Binder recognition of an AMIN domain-containing protein

A tyrosine projected from a strand of the target, an AMIN domain-containing protein from a Halobacteriovoraceae bacterium, and two helices of a 90-residue minibinder met over its ring. Every structure here was modelled, and every effect on binding was a prediction rather than a measurement.

Target sequence: MVAMTRFFTFFFTALFFISSAVAQDLLKERIWKISDRKRSVFLDRGVFHSEANPVQQELKDIRNSYVPSRGYERVVFDFSSAKPPRVYGKISSEEKKVYLDFFNTSIGTSISELKNIKYLKNIDFFTIDEDNISVELFFKDNVSFDVFYLENPGRLVVDVKK

Starting binder sequence: SEEEEILKDILFVADLLVKRIKKQRERYYEKLKNGGENAITEEEFKELVKKNEKNGVESAIEFMELKGKKPKDMSFKELEEFVEELKELL

The predicted pose of the binder on its target:
């Protein structure tokens, strides 16, 4: 009890005293809020998040497609509600991975088999707990990413190109 | 209050990251123990656990920075303790 109180006070105090001036410039380049508009700029690395959405929902499907004329592969996460869930994610060309944590989301029973893959290698997903899931996308090569969402119904879109 | 709402967001995300780290360690352990011919080695398990913890703690720190805080470097154990204390406060 006492040890935890002292530890909390130390960490809580540290959170309050930190200046973010220089860190803000670097973080704005690496960390962003995803939007309902495609950025049309592909990035090699970064961390992203979305607005809170407390609605418990289901990941219904994960679909992919590659259309040569567009020059990128598209991975779409389909959700059961009108808005996508809160997401915290990371893209990394160096690791050939996208990490996605979906809040208030369970895994549906009918996730499709992948077809017509271009860069995507496989998808690993698991339940973190009763309310939340994690998804990892693995790629065959160092690729760049563009991430955005759509609504009605909620979808998260990951566009991938080399 | 605005500060309380910021701390609730930090708690919400950090708690999830701690749970994900723990769950992923369990999954790596199953690969070590039950992977058959594709099992990971004990050395690979240790490396995956270390990387997973580092990545998760860095993600928590980055989110706190997004919310205007600048936490000191911390271990995974320290992150766990921070999350538990924040739960008691809020």
């Amino acid at each position: 009890m006492v040890a935890m109180t002292r530890f909390f006070t130390f960490f809580f105090t540290a959170l309050f005293f930190i200046s973010s001036a220089v860190a803000q410039d670097l973080l704005k380049e690496r960390i962003w809020k995803i939007s309902d508009r495609k950025r049309s700029v592909f990035l090699d690395r970064g961390v992203f998040h979305s607005e809170a959405n407390p609605v418990q929902q289901e990941l219904k499907d994960i679909r992919n497609s590659y259309v040569p004329s567009r020059g990128y592969e598209r991975v779409v996460f389909d959700f059961s509600s009108a808005k996508p869930p809160r997401v915290y994610g990371k893209i990394s060309s160096e690791e050939k991975k996208v990490y996605l944590d979906f809040f208030n989301t369970s895994i549906g029973t009918s996730i499709s088999e992948l077809k017509n893959i271009k860069y995507l290698k496989n998808i690993d997903f698991f339940t973190i707990d009763e309310d939340n899931i994690s998804v990892e996308l693995f790629f065959k090569d160092n690729v760049s990413f563009d991430v955005f969402y759509l609504e009605n119904p909620g979808r998260l879109v990951v566009d991938v190109k080399k | 209050s605005e500060e309380e709402e910021i701390l609730k967001d930090i708690l919400f995300v950090a708690d999830l990251l701690v749970k994900r780290i723990k769950k992923q360690r369990e999954r790596y352990y199953e690969k070590l123990k039950n992977g058959g011919e594709n099992a990971i080695t004990e050395e690979e398990f240790k490396e995956l656990v270390k990387k997973n913890e580092k990545n998760g703690v860095e993600s928590a720190i980055e989110f706190m920075e997004l919310k205007g805080k600048k936490p000191k470097d911390m271990s995974f154990k320290e992150l766990e303790e921070f999350v538990e204390e924040l739960k008691e406060l809020l």

That tyrosine was target Y88. The binder's first helix ran from target R86 past Y88 to F126, its second reached target V47 and H49, and its next loop and third helix lay against the target's phenylalanine-rich N-terminal helix. Each round edited the binder and compared the variant with the best design so far, the incumbent.

Round one tried D9N+E81L, and the predicted complex was far looser than with the starting design. In the first helix, D9 had formed a salt bridge with target R86, while E81 in the third had rested against target F7. The variant could not be placed reliably. Neutral asparagine cannot keep a salt bridge, a plausible cost, but the two edits were not separated.

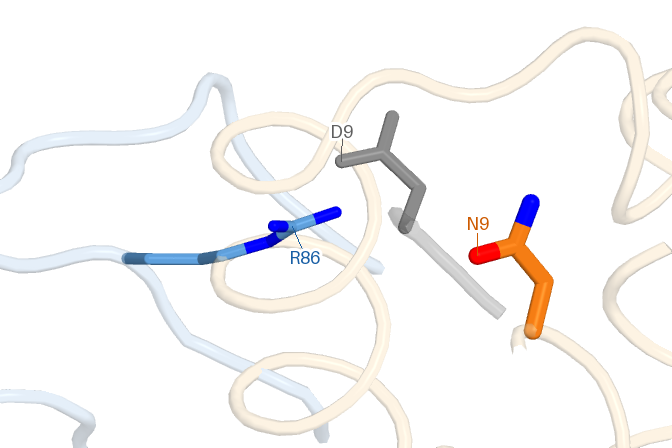
D9N is overlaid on the earlier pose beside target R86, with the old side chain gray, the new one orange and the target blue. Here and below, any dashes link polar atoms that lie close in one sampled model; a bond that most other predictions lack is treated as absent in the text.

Round two made V13Y, and predicted affinity fell sharply. The small valine in the first helix had sat against target Y88, and with tyrosine there no dependable binding mode emerged. The larger ring may have been hard to fit into that space.

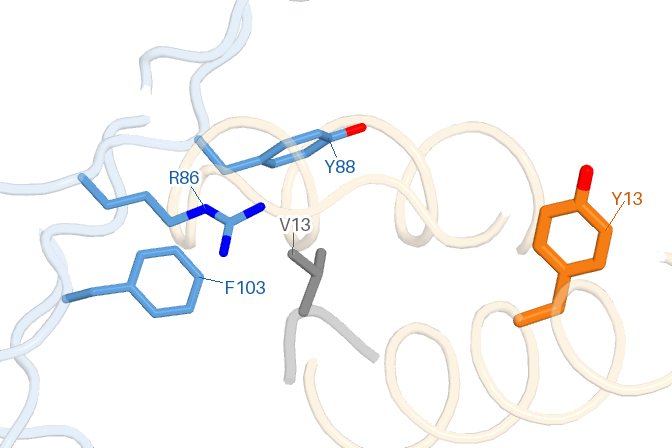
V13Y is overlaid on the earlier pose near target R86, Y88 and F103.

After E62K+E85A in round three, computed binding was much weaker. E62, in the second helix, had touched target V47. E85, in the third, had lain against target M4, F7 and F8 and hydrogen-bonded to the backbone of F8. The charge reversal or the loss of that bond could have mattered, but the pose was too uncertain to tell.

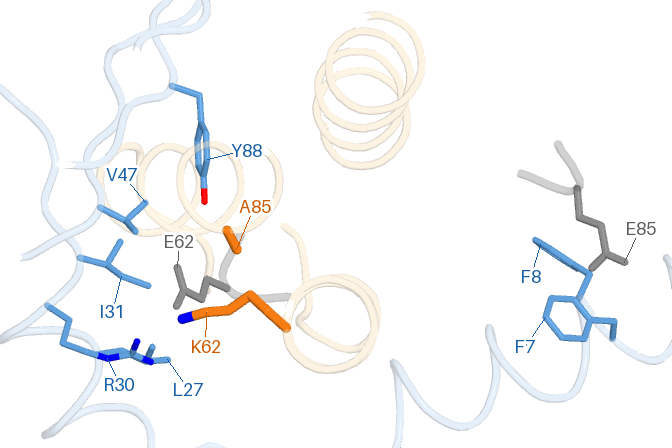
E62K+E85A is overlaid on the earlier pose near target F7, F8, V47 and Y88.

The Q24H+R27L variant of round four was expected to bind far worse. Both first-helix residues had leaned on target F126, with Q24 also hydrogen-bonded to target E136 and R27 paired with target D124. No firm pose remained. Leucine cannot pair with an acid, and histidine may not reproduce glutamine's hydrogen bond, so either could have contributed.

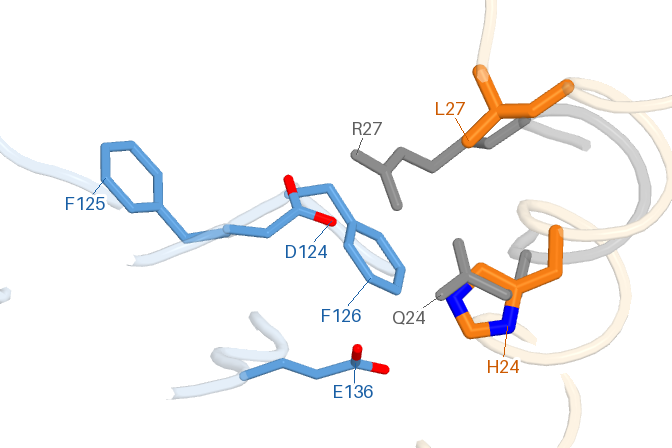
Q24H+R27L is overlaid on the earlier pose near target D124, F126 and E136.

In round five, the modelled verdict on K23P+F63Y was greatly reduced binding. K23 had lain against target F126, and F63, in the second helix, against target Y88. The variant found no convincing position. Proline lacks the backbone NH that a helix needs, making it the natural suspect within the first helix, although it was not tested alone.

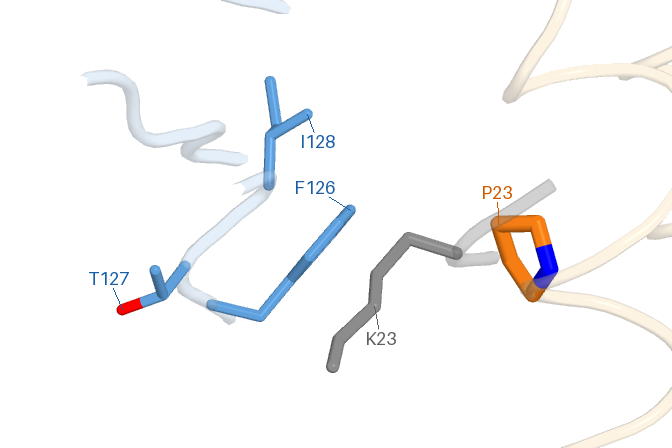
K23P is overlaid on the earlier pose beside target F126, T127 and I128.

According to the prediction for round six, F12E+F63Y bound better, and it became the incumbent. Binder F12, in the first helix, had rested on target R86 and F103. Glutamate kept those contacts and added a salt bridge to R86, while Y63 stayed against target Y88 and gained a hydrogen bond to the same arginine. Both edits gave its charged tip a polar partner, so neither could claim the gain alone. The result also strengthened the suspicion of proline in round five.

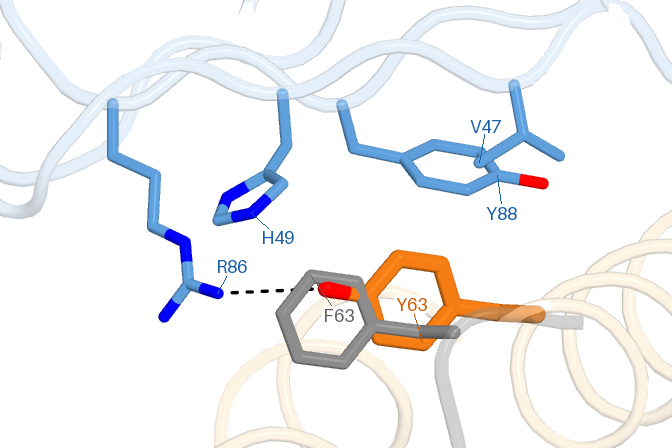
F63Y is shown with target V47, H49, R86 and Y88.

With E65D in round seven, the complex was predicted to be about as tight as before. E65, in the second helix, had no consistent partner in the incumbent, and the shorter acid only grazed target L27. Binder K51 also came near the like-charged target K97. Little seemed to depend on this acid's length, and the edit was not kept.

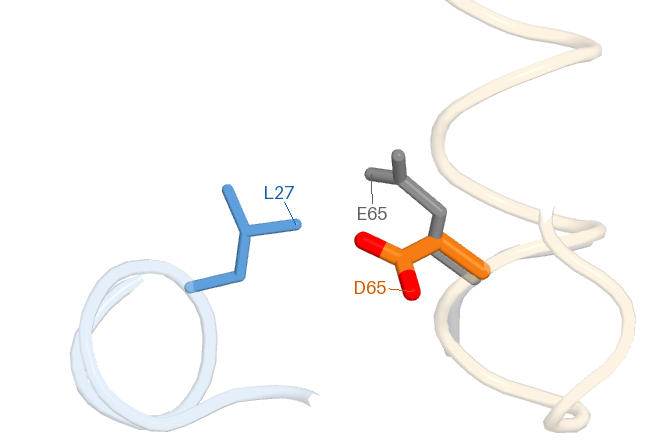
E65D is shown near target L27, with the old binder overlaid on the new pose.

Round eight combined E58D+L86F, and computed affinity was far lower. E58, in the second helix, had brushed target K90, and L86, in the third, had met target F12. The model could not settle on a complex. A shorter reach toward the lysine or crowding by the new ring might have been responsible.

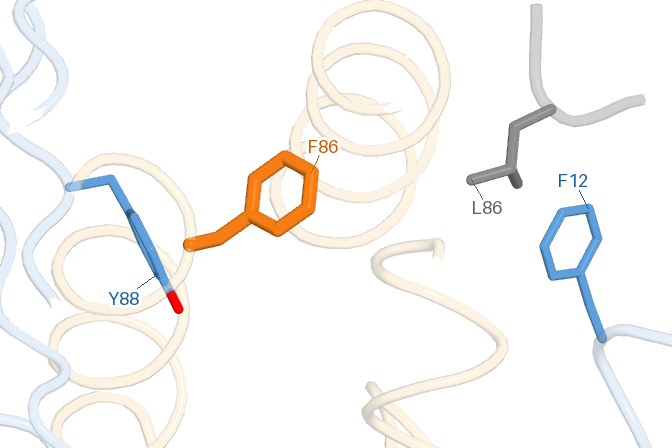
L86F is overlaid on the earlier pose near target F12 and Y88.

Predicted affinity after K70R, in round nine, was essentially unchanged. This loop lysine had touched target F16 and shared a backbone hydrogen bond with it. Arginine lay against target I18 instead, in a shifted pose where binder F82 left target F12 and binder E85 left target F8. The rearrangement brought no apparent benefit, and the incumbent stayed.

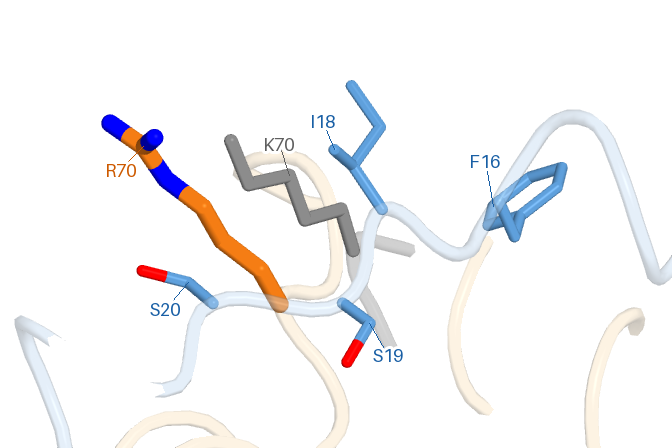
K70R is shown with target F16, I18, S19 and S20.

The K69F+L89K variant of round ten was expected to bind better, and both edits were carried forward. In the loop, K69 had only skimmed target F16, whereas phenylalanine settled against target F12 and L15, a suitably nonpolar surface. In the third helix, position 89 exchanged target F12 for M4 and F8, which lysine's hydrocarbon stem can cover. The pose moved, again costing those contacts of binder F82 and E85. Either edit, or both, could have supplied the gain.

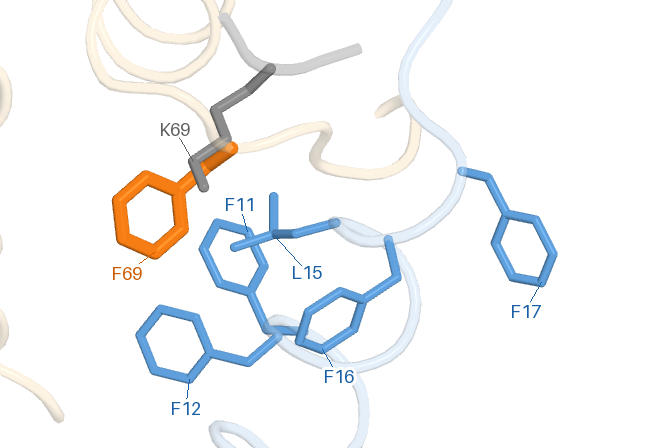
K69F is shown with target F11, F12, L15, F16 and F17.

For K23T, in round eleven, the computed verdict was reduced binding. Lysine had stretched across target F126, T127 and I128. Threonine kept the F126 contact and hydrogen-bonded to the backbone of I128, but covered less of the strand. The new bond apparently did not repay the loss of the long side chain, and threonine also suits helices less well.

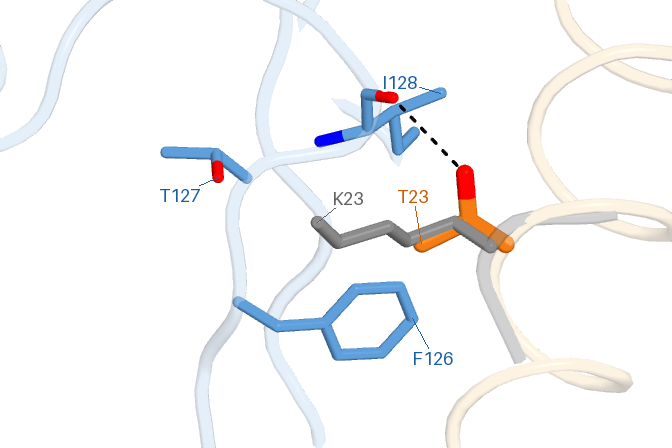
K23T is shown with target F126, T127 and I128.

In round twelve, the prediction had K19Y+R27L binding far worse than the incumbent. K19 and R27 had formed salt bridges from the first helix to target D129 and D124, respectively. The variant had no trustworthy pose, plausibly because both positive charges facing this acidic stretch were gone.

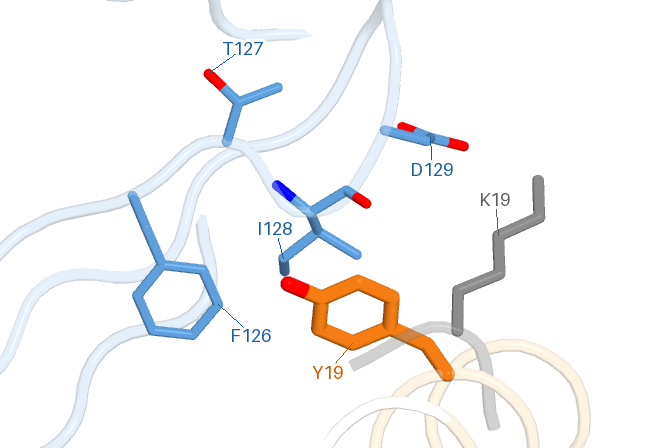
K19Y is overlaid on the earlier pose near target F126, I128 and D129.

The complex bearing V13Y+E62M, in round thirteen, was predicted to be looser. Y13 still met target Y88 but lost valine's contact with target F103. Where E62 had only grazed target I31 and V47, methionine lay along target R45, G46 and V47. The binder shifted, gaining hydrogen bonds from E12 to target Y88 and from N55 to target Y99, but losing those from S59 to the Y88 backbone and from Y63 to target R86. Given round two, tyrosine was the likelier liability.

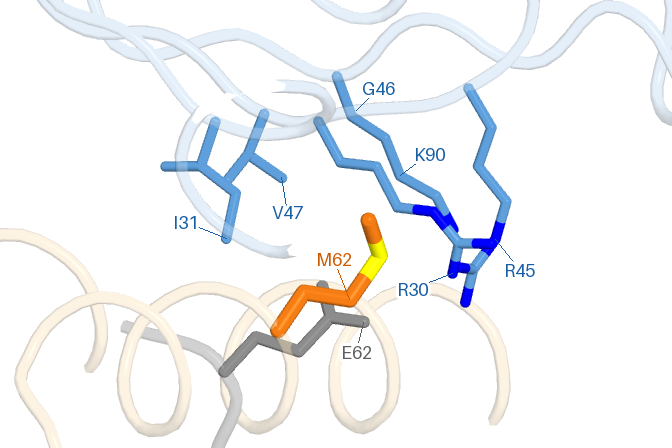
E62M is shown with target I31, R45, G46 and V47.

Round fourteen made K51E, and modelled affinity was lower. Neither lysine nor glutamate at this second-helix position had a stable partner on the target, so direct contacts did not explain the loss.

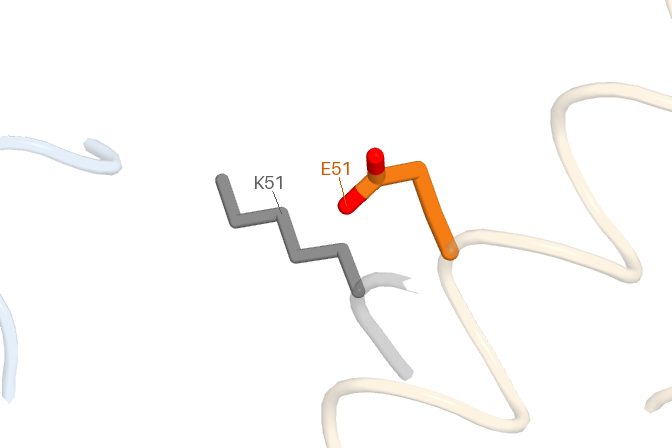
K51E is shown with no target residue close enough to draw.

Following E62I in round fifteen, predicted affinity rose, and the variant became the incumbent. Isoleucine replaced glutamate's glancing contacts with packing against target V47 and R45. A branched hydrocarbon probably suited the valine and the arginine's stem better than a carboxylate had. Elsewhere, binder R20 reached target Y99, Q24 hydrogen-bonded to target E136, and K51 touched target E95.

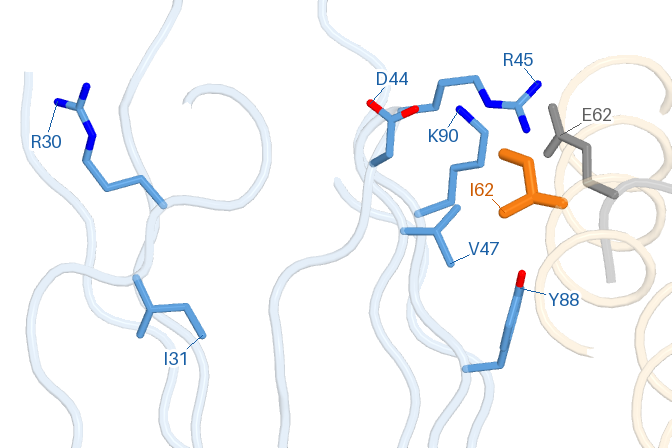
E62I is shown with target I31, R45, V47 and Y88.

The R27K+F69M variant of round sixteen was expected to bind much worse. Lysine kept the charge of R27 but lost its salt bridge to target D124 and scarcely reached target F126. F69 had by then been resting on target F16, and methionine found no lasting partner. As the pose shifted, binder R20 gained a hydrogen bond to target S134, but L17 lost its packing with target Y88 and K23 with target T127. Chemically similar replacements had preserved neither site, though their separate costs were unknown.

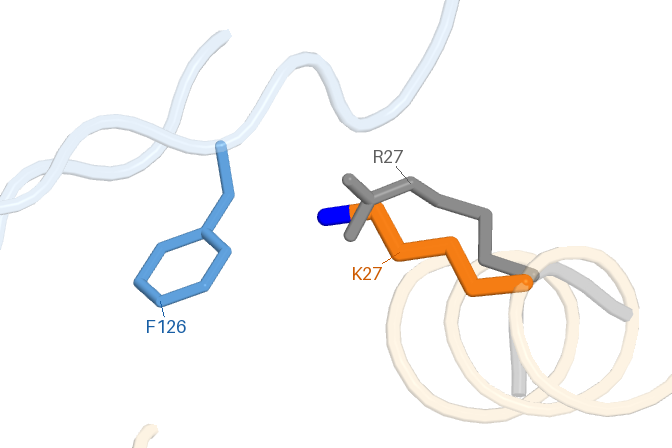
R27K is shown beside target F126, with the old binder overlaid on the new pose.

The best design was that of round fifteen, carrying F12E+E62I+F63Y+K69F+L89K. It was predicted to bind far better than the start, with a confidently modelled interface.

Final binder sequence: SEEEEILKDILEVADLLVKRIKKQRERYYEKLKNGGENAITEEEFKELVKKNEKNGVESAIIYMELKGFKPKDMSFKELEEFVEELKEKL

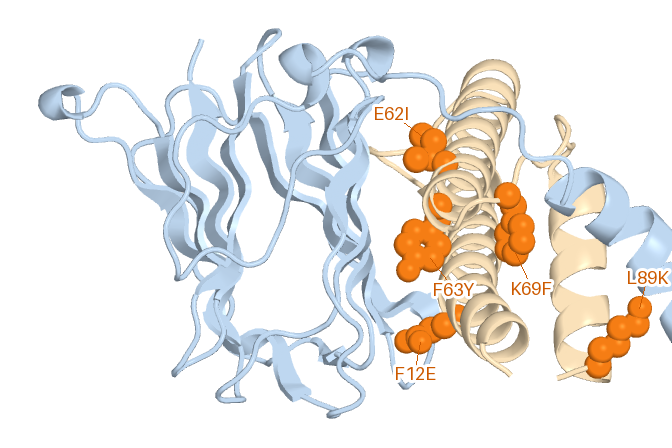
The final complex shows the target in pale blue, the binder in pale orange and the changed side chains as orange spheres.

The predictions favored a binder that surrounded target Y88 with a small V13, a nonpolar L17, the ring of Y63 and a backbone hydrogen bond from S59. Beside this centre, target R86 was best served by acids at binder positions 9 and 12 and the Y63 hydroxyl, and target V47 by isoleucine at 62. Along the strand from target D124 to D129, the favored side chains were long and positive: K19 and R27 for the acids, and K23 to lie across F126. Binder R20 and Q24 added polar links to target D101 and E136. The target's N-terminal helix was met by the rings of F69 and F82 and the stem of K89.

The predictions disfavored, as single edits, tyrosine at binder position 13, threonine at 23 and glutamate at 51. Paired edits argued less directly against proline in the first helix, removing the charges at 9 or 19, and replacing R27, even with lysine.